The surface covered by the binder lay on a response regulator transcription factor from Thiotrichales and had two parts. One was a helix near the N-terminus, with nonpolar residues bordered by charged ones and a loop alongside; the other was a basic region toward the C-terminus. No binding measurements enter this account, and every structure and effect is a prediction.

The target sequence was: MRILIVDDHPLFREALGSLLERFYPSAAVFEVGSVEEAAGVVRQYAPFDLIMLDVFLPGQSGVAGLETLHASVAVETPIVIISGSDNSEMMNQALAKGARGYIAKSAGVGDVKNALHLILAGEIYISPSMLAEVRQRAEPKDPPPPNLPPPTDNSGLTPRQRDVIRLMARGLPNKSIARELNCSDGTVKLHVSAILRTLHARNRTEAVQAATRLGVL

The starting design, a 93-residue minibinder, was: GPTERELLRAAFDLAVEAQERSEREGTYLGGDVLIYLVKNLPEQFREDVVEMIESFGLPVDLDDEDYEFDPAEYPDVGRRVAELLRDFAALAQ

Modelled complex:
């Protein structure tokens, strides 16, 4: 199996290459920093089973790079887009131009593994969060019924996780959160981990910022 | 000896493996291992290792001051962490 990574971010490319070798130990993983280099590598080492293309490459937008690579590869070679943002418009453009999936760079390891499994099986990957957004845009939102309270939370957090993120926002360390909620340190750590995953936050500061934007705080 | 690139990759491999183990076992040991690793790295490599871990949204609070990891209590994981830290220290010189 041959996989090509097209990304000019060295640390992300190293991390992604590591994941691919972990998921597919017998795969040959090729790495290039530009669409032009990718086209050359594809001509020299065809066929490829998968191409992973970053949206933000120097000198070319990722969607335009997708069109360029399609001209160089077999029709059946799946090209998946990697993006630094959860932009549904960019995802829709990529899918409309034949991408077999769209993965946020901040996607968890399990999401990357699931995406690759589906794409290599011939499916199109849409993340659950992006799928929910696409459904909402395809179906007009109904106004809330009269006399209902305003929506207070669309974060995906459990009630307990909302308690935890509010205490995180106050600057409390995990031991202090555990005392406030009368639970173990380990339980708090698992809640914090789940909060980071649910909010797609890279760290505590980003989780608090995301929760603020969603109105949980 | 290993290059910086090889060590950064090995640190990321450990990060992924530790998180997968923690998810299977329902524990936070993997998070505590990563916090220990990051806090004991030479400063010049710390930001790069954190960037790799955070790039894939590994759900670890790397600023947690209350981590519970003693390498002596986990000989398999503790050895791997100690070897990485030793190799990073050698590159820092």

In the starting model, binder F12, V16, M52 and F56 covered the nonpolar patch around target L11, A15 and L19. Beside it, binder R5, R9 and E20 formed salt bridges with target residues including E14, E21 and R22. The binder's second helix met target K189, and an acidic loop following its third helix ran across the basic region. Each new design was made from, and compared with, the best one so far, called the incumbent.

For the R9->T/E20->Y/D48->W design, predicted affinity fell far below that of the starting design. Binder R9 had paired with target E14 and E21, binder E20 with target R22, and binder D48 had rested against target L11. The edited binder could not be placed reliably. Losing salt bridges on both sides of the target helix was a plausible cause, although the three edits could not be separated.

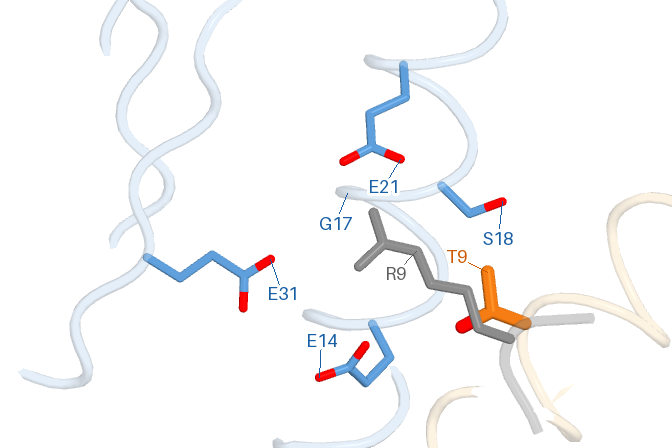
R9->T is laid onto the earlier pose, with the old side chain in gray, the new one in orange, and target E14, G17, S18, E21 and E31 in blue. In every panel, a dashed line is a polar contact in that particular model; the discussion ignores those that don't recur across predictions.

The effect of R5->E/L14->F/M52->A/Y74->D on predicted binding was severely detrimental, and no dependable complex emerged. Binder R5 had formed salt bridges with target E14 and E31, which a glutamate would tend to repel. Binder M52 had covered target L11, E14 and A15, a span too wide for alanine. Either change could have contributed, as could indirect effects at binder positions 14 and 74, which had no lasting target contact.

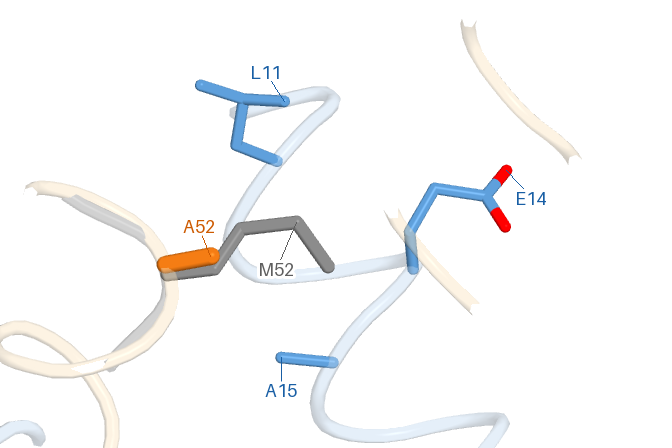
M52->A is superimposed on the earlier pose beside target L11, E14 and A15.

With M52->V/E54->R/G57->V/D76->E in place, the binder was predicted to underperform the incumbent by a wide margin, and its position became uncertain. Valine shortened the side chain over target L11 and A15, while arginine put a positive charge where binder E54 had met target R202. Binder G57 had skirted the target loop from S106 to G108, where a branched residue might fit poorly. Binder D76 had been outside the interface.

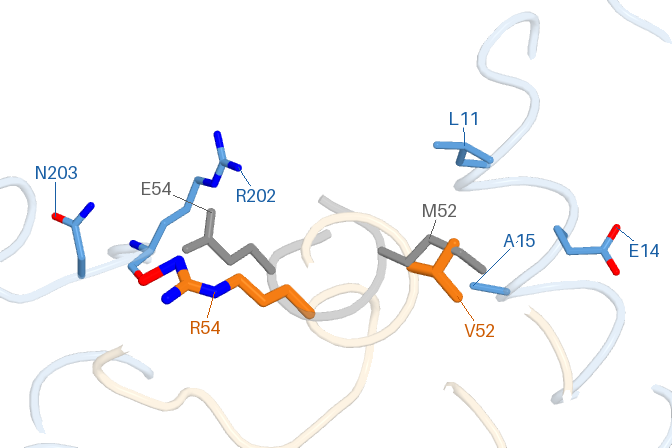
M52->V/E54->R is shown with target L11, E14, A15, R202 and N203.

Carrying G1->S/Y28->N/D48->E, the binder was greatly impaired in modelled binding. The ring of binder Y28 had lain against target K189 and L190, and binder D48 against target L11, whereas binder G1 had no regular partner. Asparagine offers much less surface to the aliphatic parts of lysine and leucine, which may have mattered, but the new complex was too uncertain to show it.

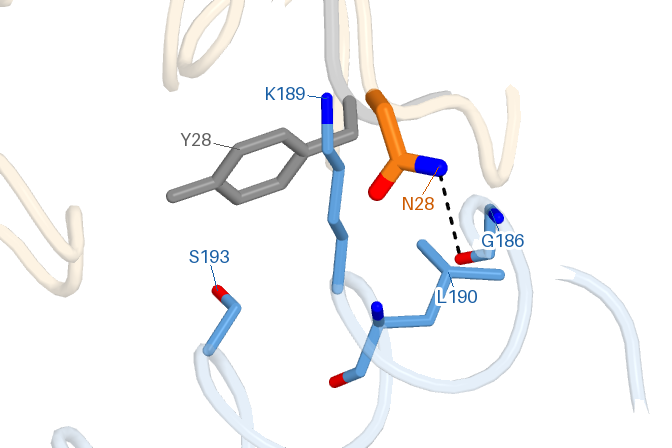
Y28->N is shown with target G186, K189, L190 and S193.

In the presence of P59->D, predicted binding was enhanced, and this design became the incumbent. The proline had touched target S193 and R197, with a hydrogen bond from its backbone to the serine. The aspartate lay against target L196 and R197 and hydrogen-bonded to the backbone of the latter. Main-chain hydrogen bonds also appeared from binder F56 to target K105 and from binder G57 to target S106, and binder D66 bonded to the backbone of target N174. Removing the proline ring may have let the loop settle, while a negative charge probably suited the basic surroundings.

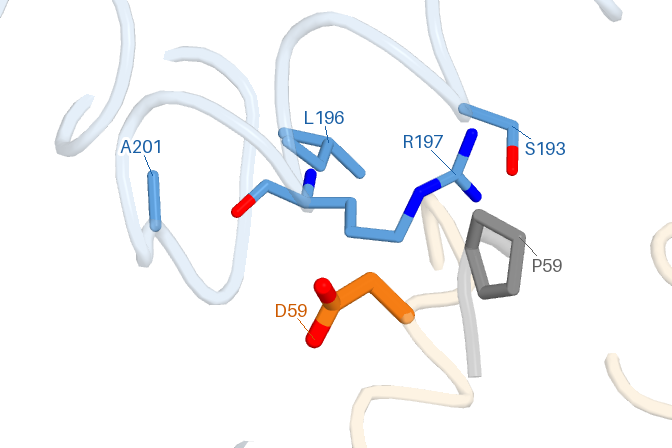
P59->D is shown with target S193, L196, R197 and A201.

With R9->D/T27->H/D61->Q/D66->Q, the binder was expected to grip the target far less well, and it found no convincing placement. Aspartate at binder position 9 would face the arginine's former partners, target E14 and E21, with a like charge. The glutamines neutralized binder D61, which had paired with target R204, and binder D66, which had lain against target K175. Binder T27 had only grazed target L190. Poorer charge matching on both parts of the surface was a reasonable reading.

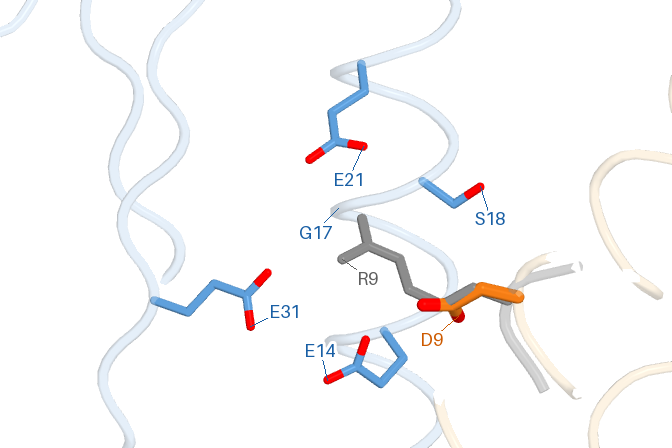
R9->D is laid onto the earlier pose near target E14, G17, S18, E21 and E31.

For the R5->K/D13->E/E54->G/Y67->F design, computed affinity rose, and all four edits were carried forward. Binder K5 kept the salt bridge to target E14 but not the one to target E31. Binder E13 only brushed target S18, to which the aspartate had hydrogen-bonded; binder G54 gave up the contact with target R202; and binder F67 stayed at the fringe of target K189. The bond from binder F56 to target K105 disappeared, as did a close approach of like charges between binder E68 and target D185. That relief may have helped, but the contacts, mostly losses, did not readily explain the gain.

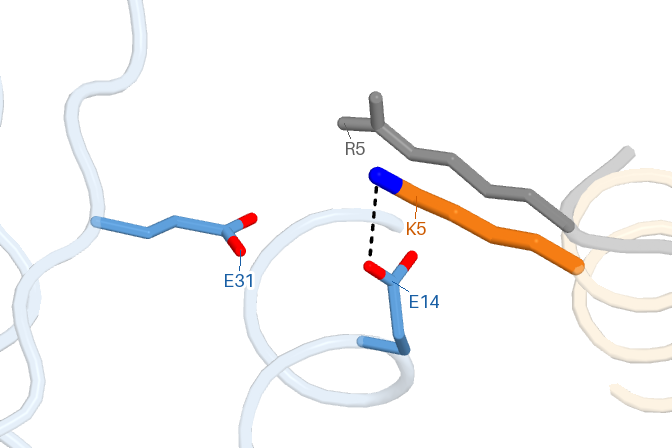
R5->K is shown with target E14 and E31.

The predicted effect of E20->W/F56->R/D63->S was strongly detrimental, leaving the binding mode unresolved. Binder F56 had nestled among target F12, A15, L16, L19 and V112, a nonpolar pocket in which burying an arginine should be costly. The accompanying edits removed the acids that had met target R22 and R204, so the pocket could not be held solely responsible.

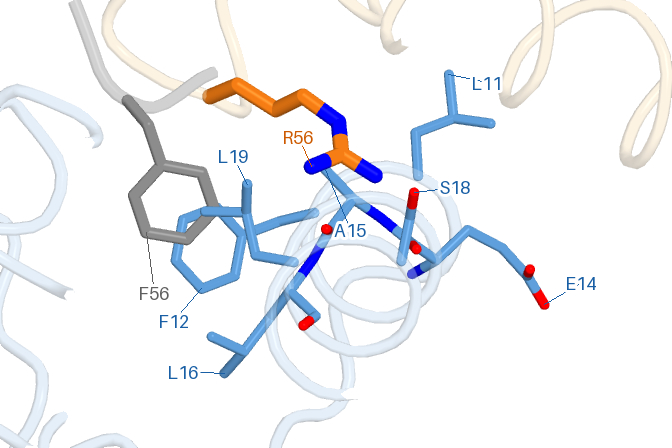
F56->R is superimposed on the earlier pose among target L11, F12, E14, A15, L16, S18 and L19.

With A90->E in place, the binder roughly matched the incumbent in predicted binding, and the edit was not retained. Neither residue engaged the target from this position in the binder's fourth helix. Elsewhere, binder F56 regained its bond to target K105 and binder D66 no longer lay close to target D185, without evident net benefit.

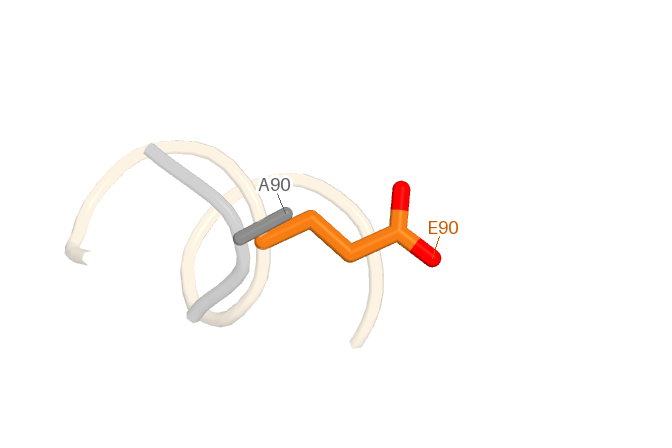
A90->E is shown with no target residue near enough to draw.

Carrying E13->Q/Y28->D/D59->L/G78->R, the binder was impaired in predicted binding. Binder Q13 recovered a hydrogen bond to target S18, and binder D28 traded the ring's contacts with target G186 and L190 for a salt bridge to target K189. Binder L59, however, only skimmed target S193 and L196, losing the hydrogen bonds that the aspartate made to target S193 and R197 in the incumbent. Binder position 78 stayed clear of the target. The new polar contacts apparently did not repay the losses.

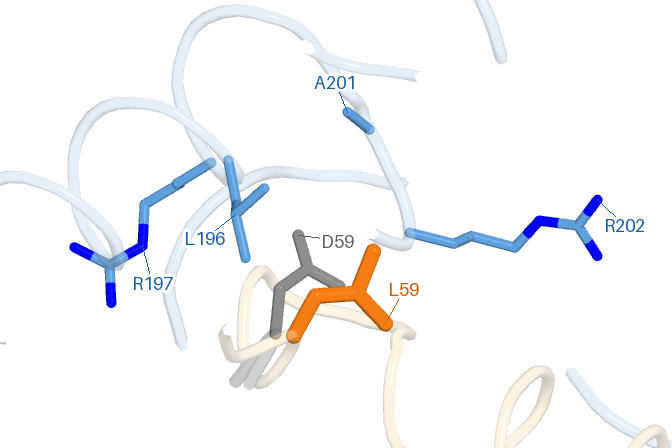
D59->L is shown with target L196, R197, A201 and R202.

In the presence of P2->K/F12->V/G30->A, modelled binding was sharply diminished, with no trustworthy arrangement of the two chains. Of the three binder residues, only F12 had been in sustained contact, spreading its ring over target A15, S18 and L19. Valine would cover less of this patch, although the other edits might also have disturbed the binder's fold.

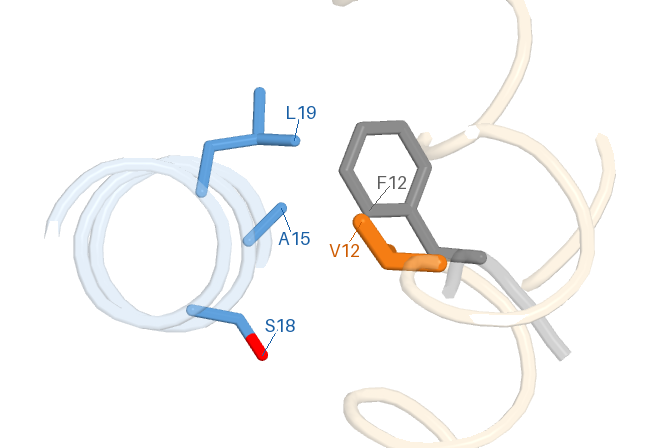
Binder F12->V is shown with target A15, S18 and L19.

With L8->K/F56->P/E65->P, the binder was predicted to hold the target much more weakly, and its new contacts could not be assigned. Binder L8 and E65 had made only glancing contact with target L11 and P173, respectively, whereas binder F56 had filled the nonpolar pocket. Loss of that ring was a likely contributor, perhaps compounded by two prolines constraining the loop.

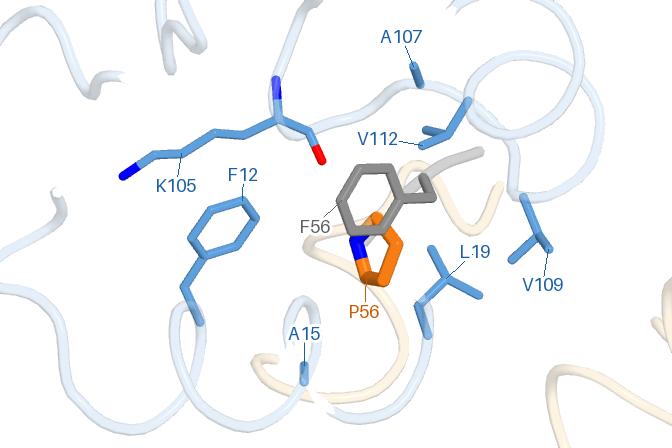
F56->P is shown with target F12, A15, L19, K105, A107, V109 and V112.

For the T27->S/L34->R/A82->E design, predicted affinity rose, making it the new incumbent. Binder S27 came lightly against target L190, while binder positions 34 and 82 remained outside the interface. The main-chain bond from binder F56 to target K105 returned, but binder D59 lost its bond to target S193 and its packing against target R197, and binder D61 left target V192. The contacts offered no clear explanation; an indirect effect through the binder's conformation was possible.

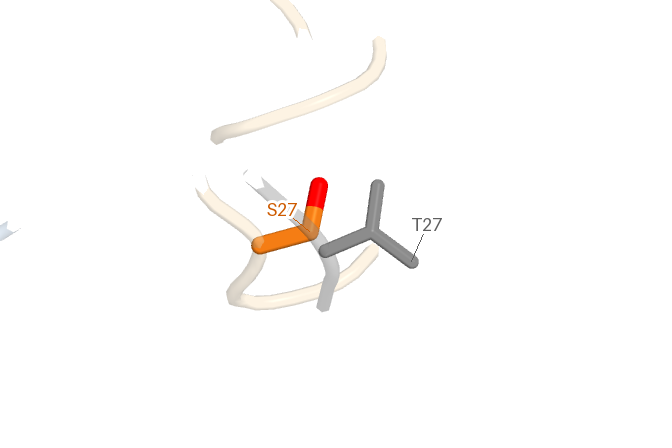
T27->S is shown with no target residue within drawing distance.

The effect of F56->V on computed binding was highly detrimental. The phenylalanine had contacted target F12, A15, L16, L19 and V112. Valine reached only target L19 and V109, and its main-chain hydrogen bond shifted from target K105 to V109. Made alone, this edit suggested that hydrophobicity was not enough and that the pocket needed a large side chain, consistent with the designs that had put arginine or proline there.

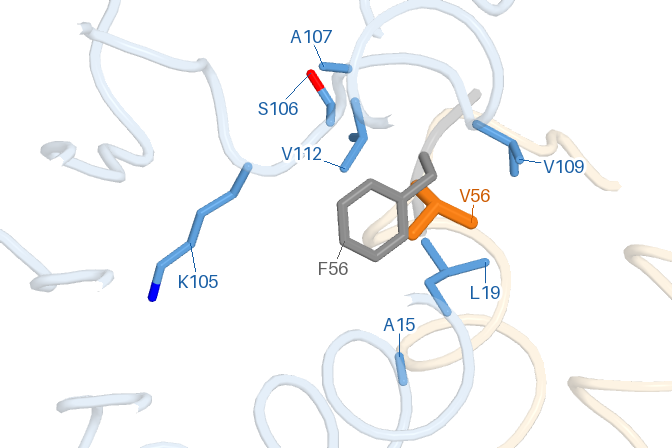
F56->V is shown with target A15, L19, K105, S106, A107, V109 and V112.

With F12->I in place, the binder was predicted to fall far short of the incumbent, and it could no longer be positioned with confidence. Isoleucine is nonpolar, but it branches close to the backbone and lacks the flat face that had covered target A15, S18 and L19. Shape and reach therefore seemed to matter at binder position 12, in keeping with the earlier design containing valine.

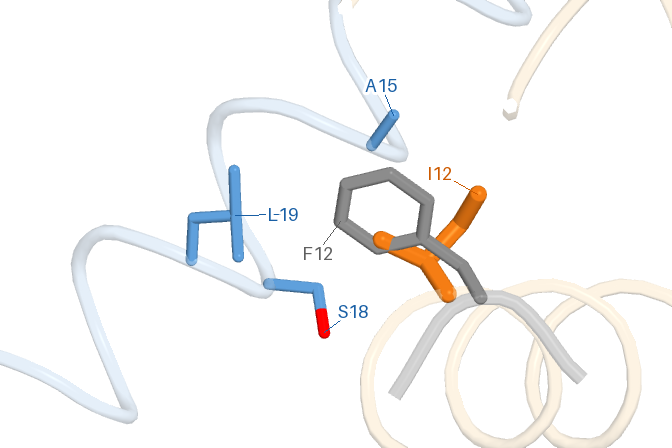
Binder F12->I is shown with target A15, S18 and L19.

Carrying R9->S, the binder was impaired in modelled binding. The arginine had bridged target E14 and E21 while lying against target S18; serine made just a hydrogen bond to target E14. A long, positive side chain was probably needed to engage both acids, which also fitted the designs containing threonine or aspartate here.

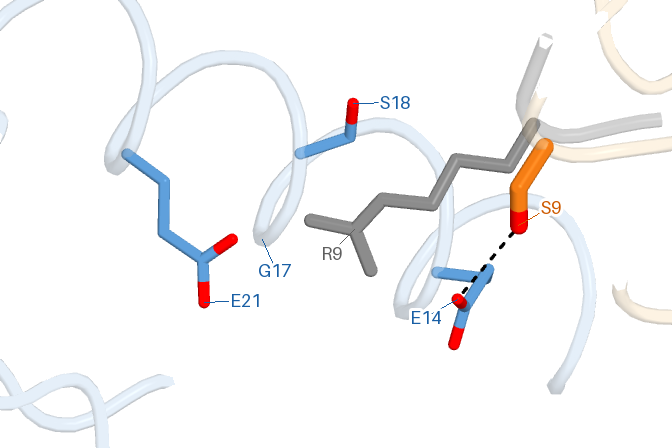
R9->S is shown with target E14, G17, S18 and E21.

In the presence of K5->Y/Y28->Q/D63->E, predicted binding was diminished. Binder Y5 leaned on target L11 in place of the lysine's salt bridge to target E14, and binder Q28 lost the ring's contact with target K189. Binder E63, despite its unchanged charge, kept neither the packing against target R204 nor the hydrogen bond to target T205. Any of these losses could have contributed.

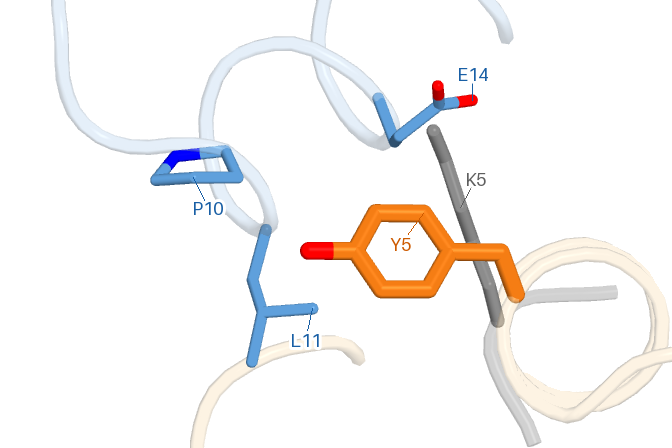
K5->Y is shown with target P10, L11 and E14.

With L8->I/F12->V/Y28->D, the binder was expected to grip the target far less well, and no reliable complex was obtained. Binder L8 had scarcely reached target L11, but the other edits removed the rings lying against the target's N-terminal helix and its K189. The isolated F12->I result made binder position 12 the leading suspect, without clearing the others.

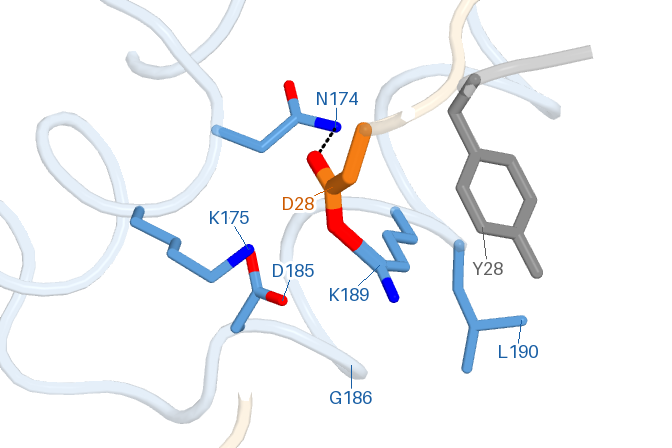
Y28->D is shown with target N174, K175, D185, G186, K189 and L190.

The best design overall combined P59->D, R5->K/D13->E/E54->G/Y67->F and T27->S/L34->R/A82->E. It had a confidently modelled interface and was predicted to bind far better than the starting design.

Its sequence was: GPTEKELLRAAFELAVEAQERSEREGSYLGGDVRIYLVKNLPEQFREDVVEMIGSFGLDVDLDDEDFEFDPAEYPDVGRRVEELLRDFAALAQ

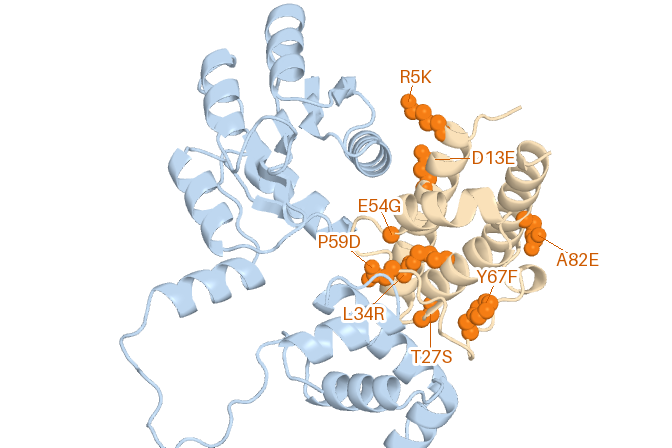
The whole final complex is shown with the target in pale blue, the binder in pale orange, and side chains that differ from the start as orange spheres.

Taken together, the predictions favored a binder with two phenylalanines on the target's N-terminal helix: one at position 12, over target A15, S18 and L19, and one at position 56, in the pocket extending to target L16 and V112. They also favored arginine at binder position 9, spanning target E14 and E21, and aspartate over proline at binder position 59, beside target L196. Each of these preferences was supported by an edit made alone.

Less directly, the predictions favored a positive side chain at binder position 5, methionine at 52 over the nonpolar patch, and tyrosine at 28 against target K189. The same weaker evidence supported glutamate at binder position 20, facing target R22, and aspartates at binder positions 61, 63 and 66 along the basic region. The changes to avoid, by these predictions, were replacing either phenylalanine with a smaller branched residue, shortening the arginine, and probably removing or reversing the charges that complemented the target.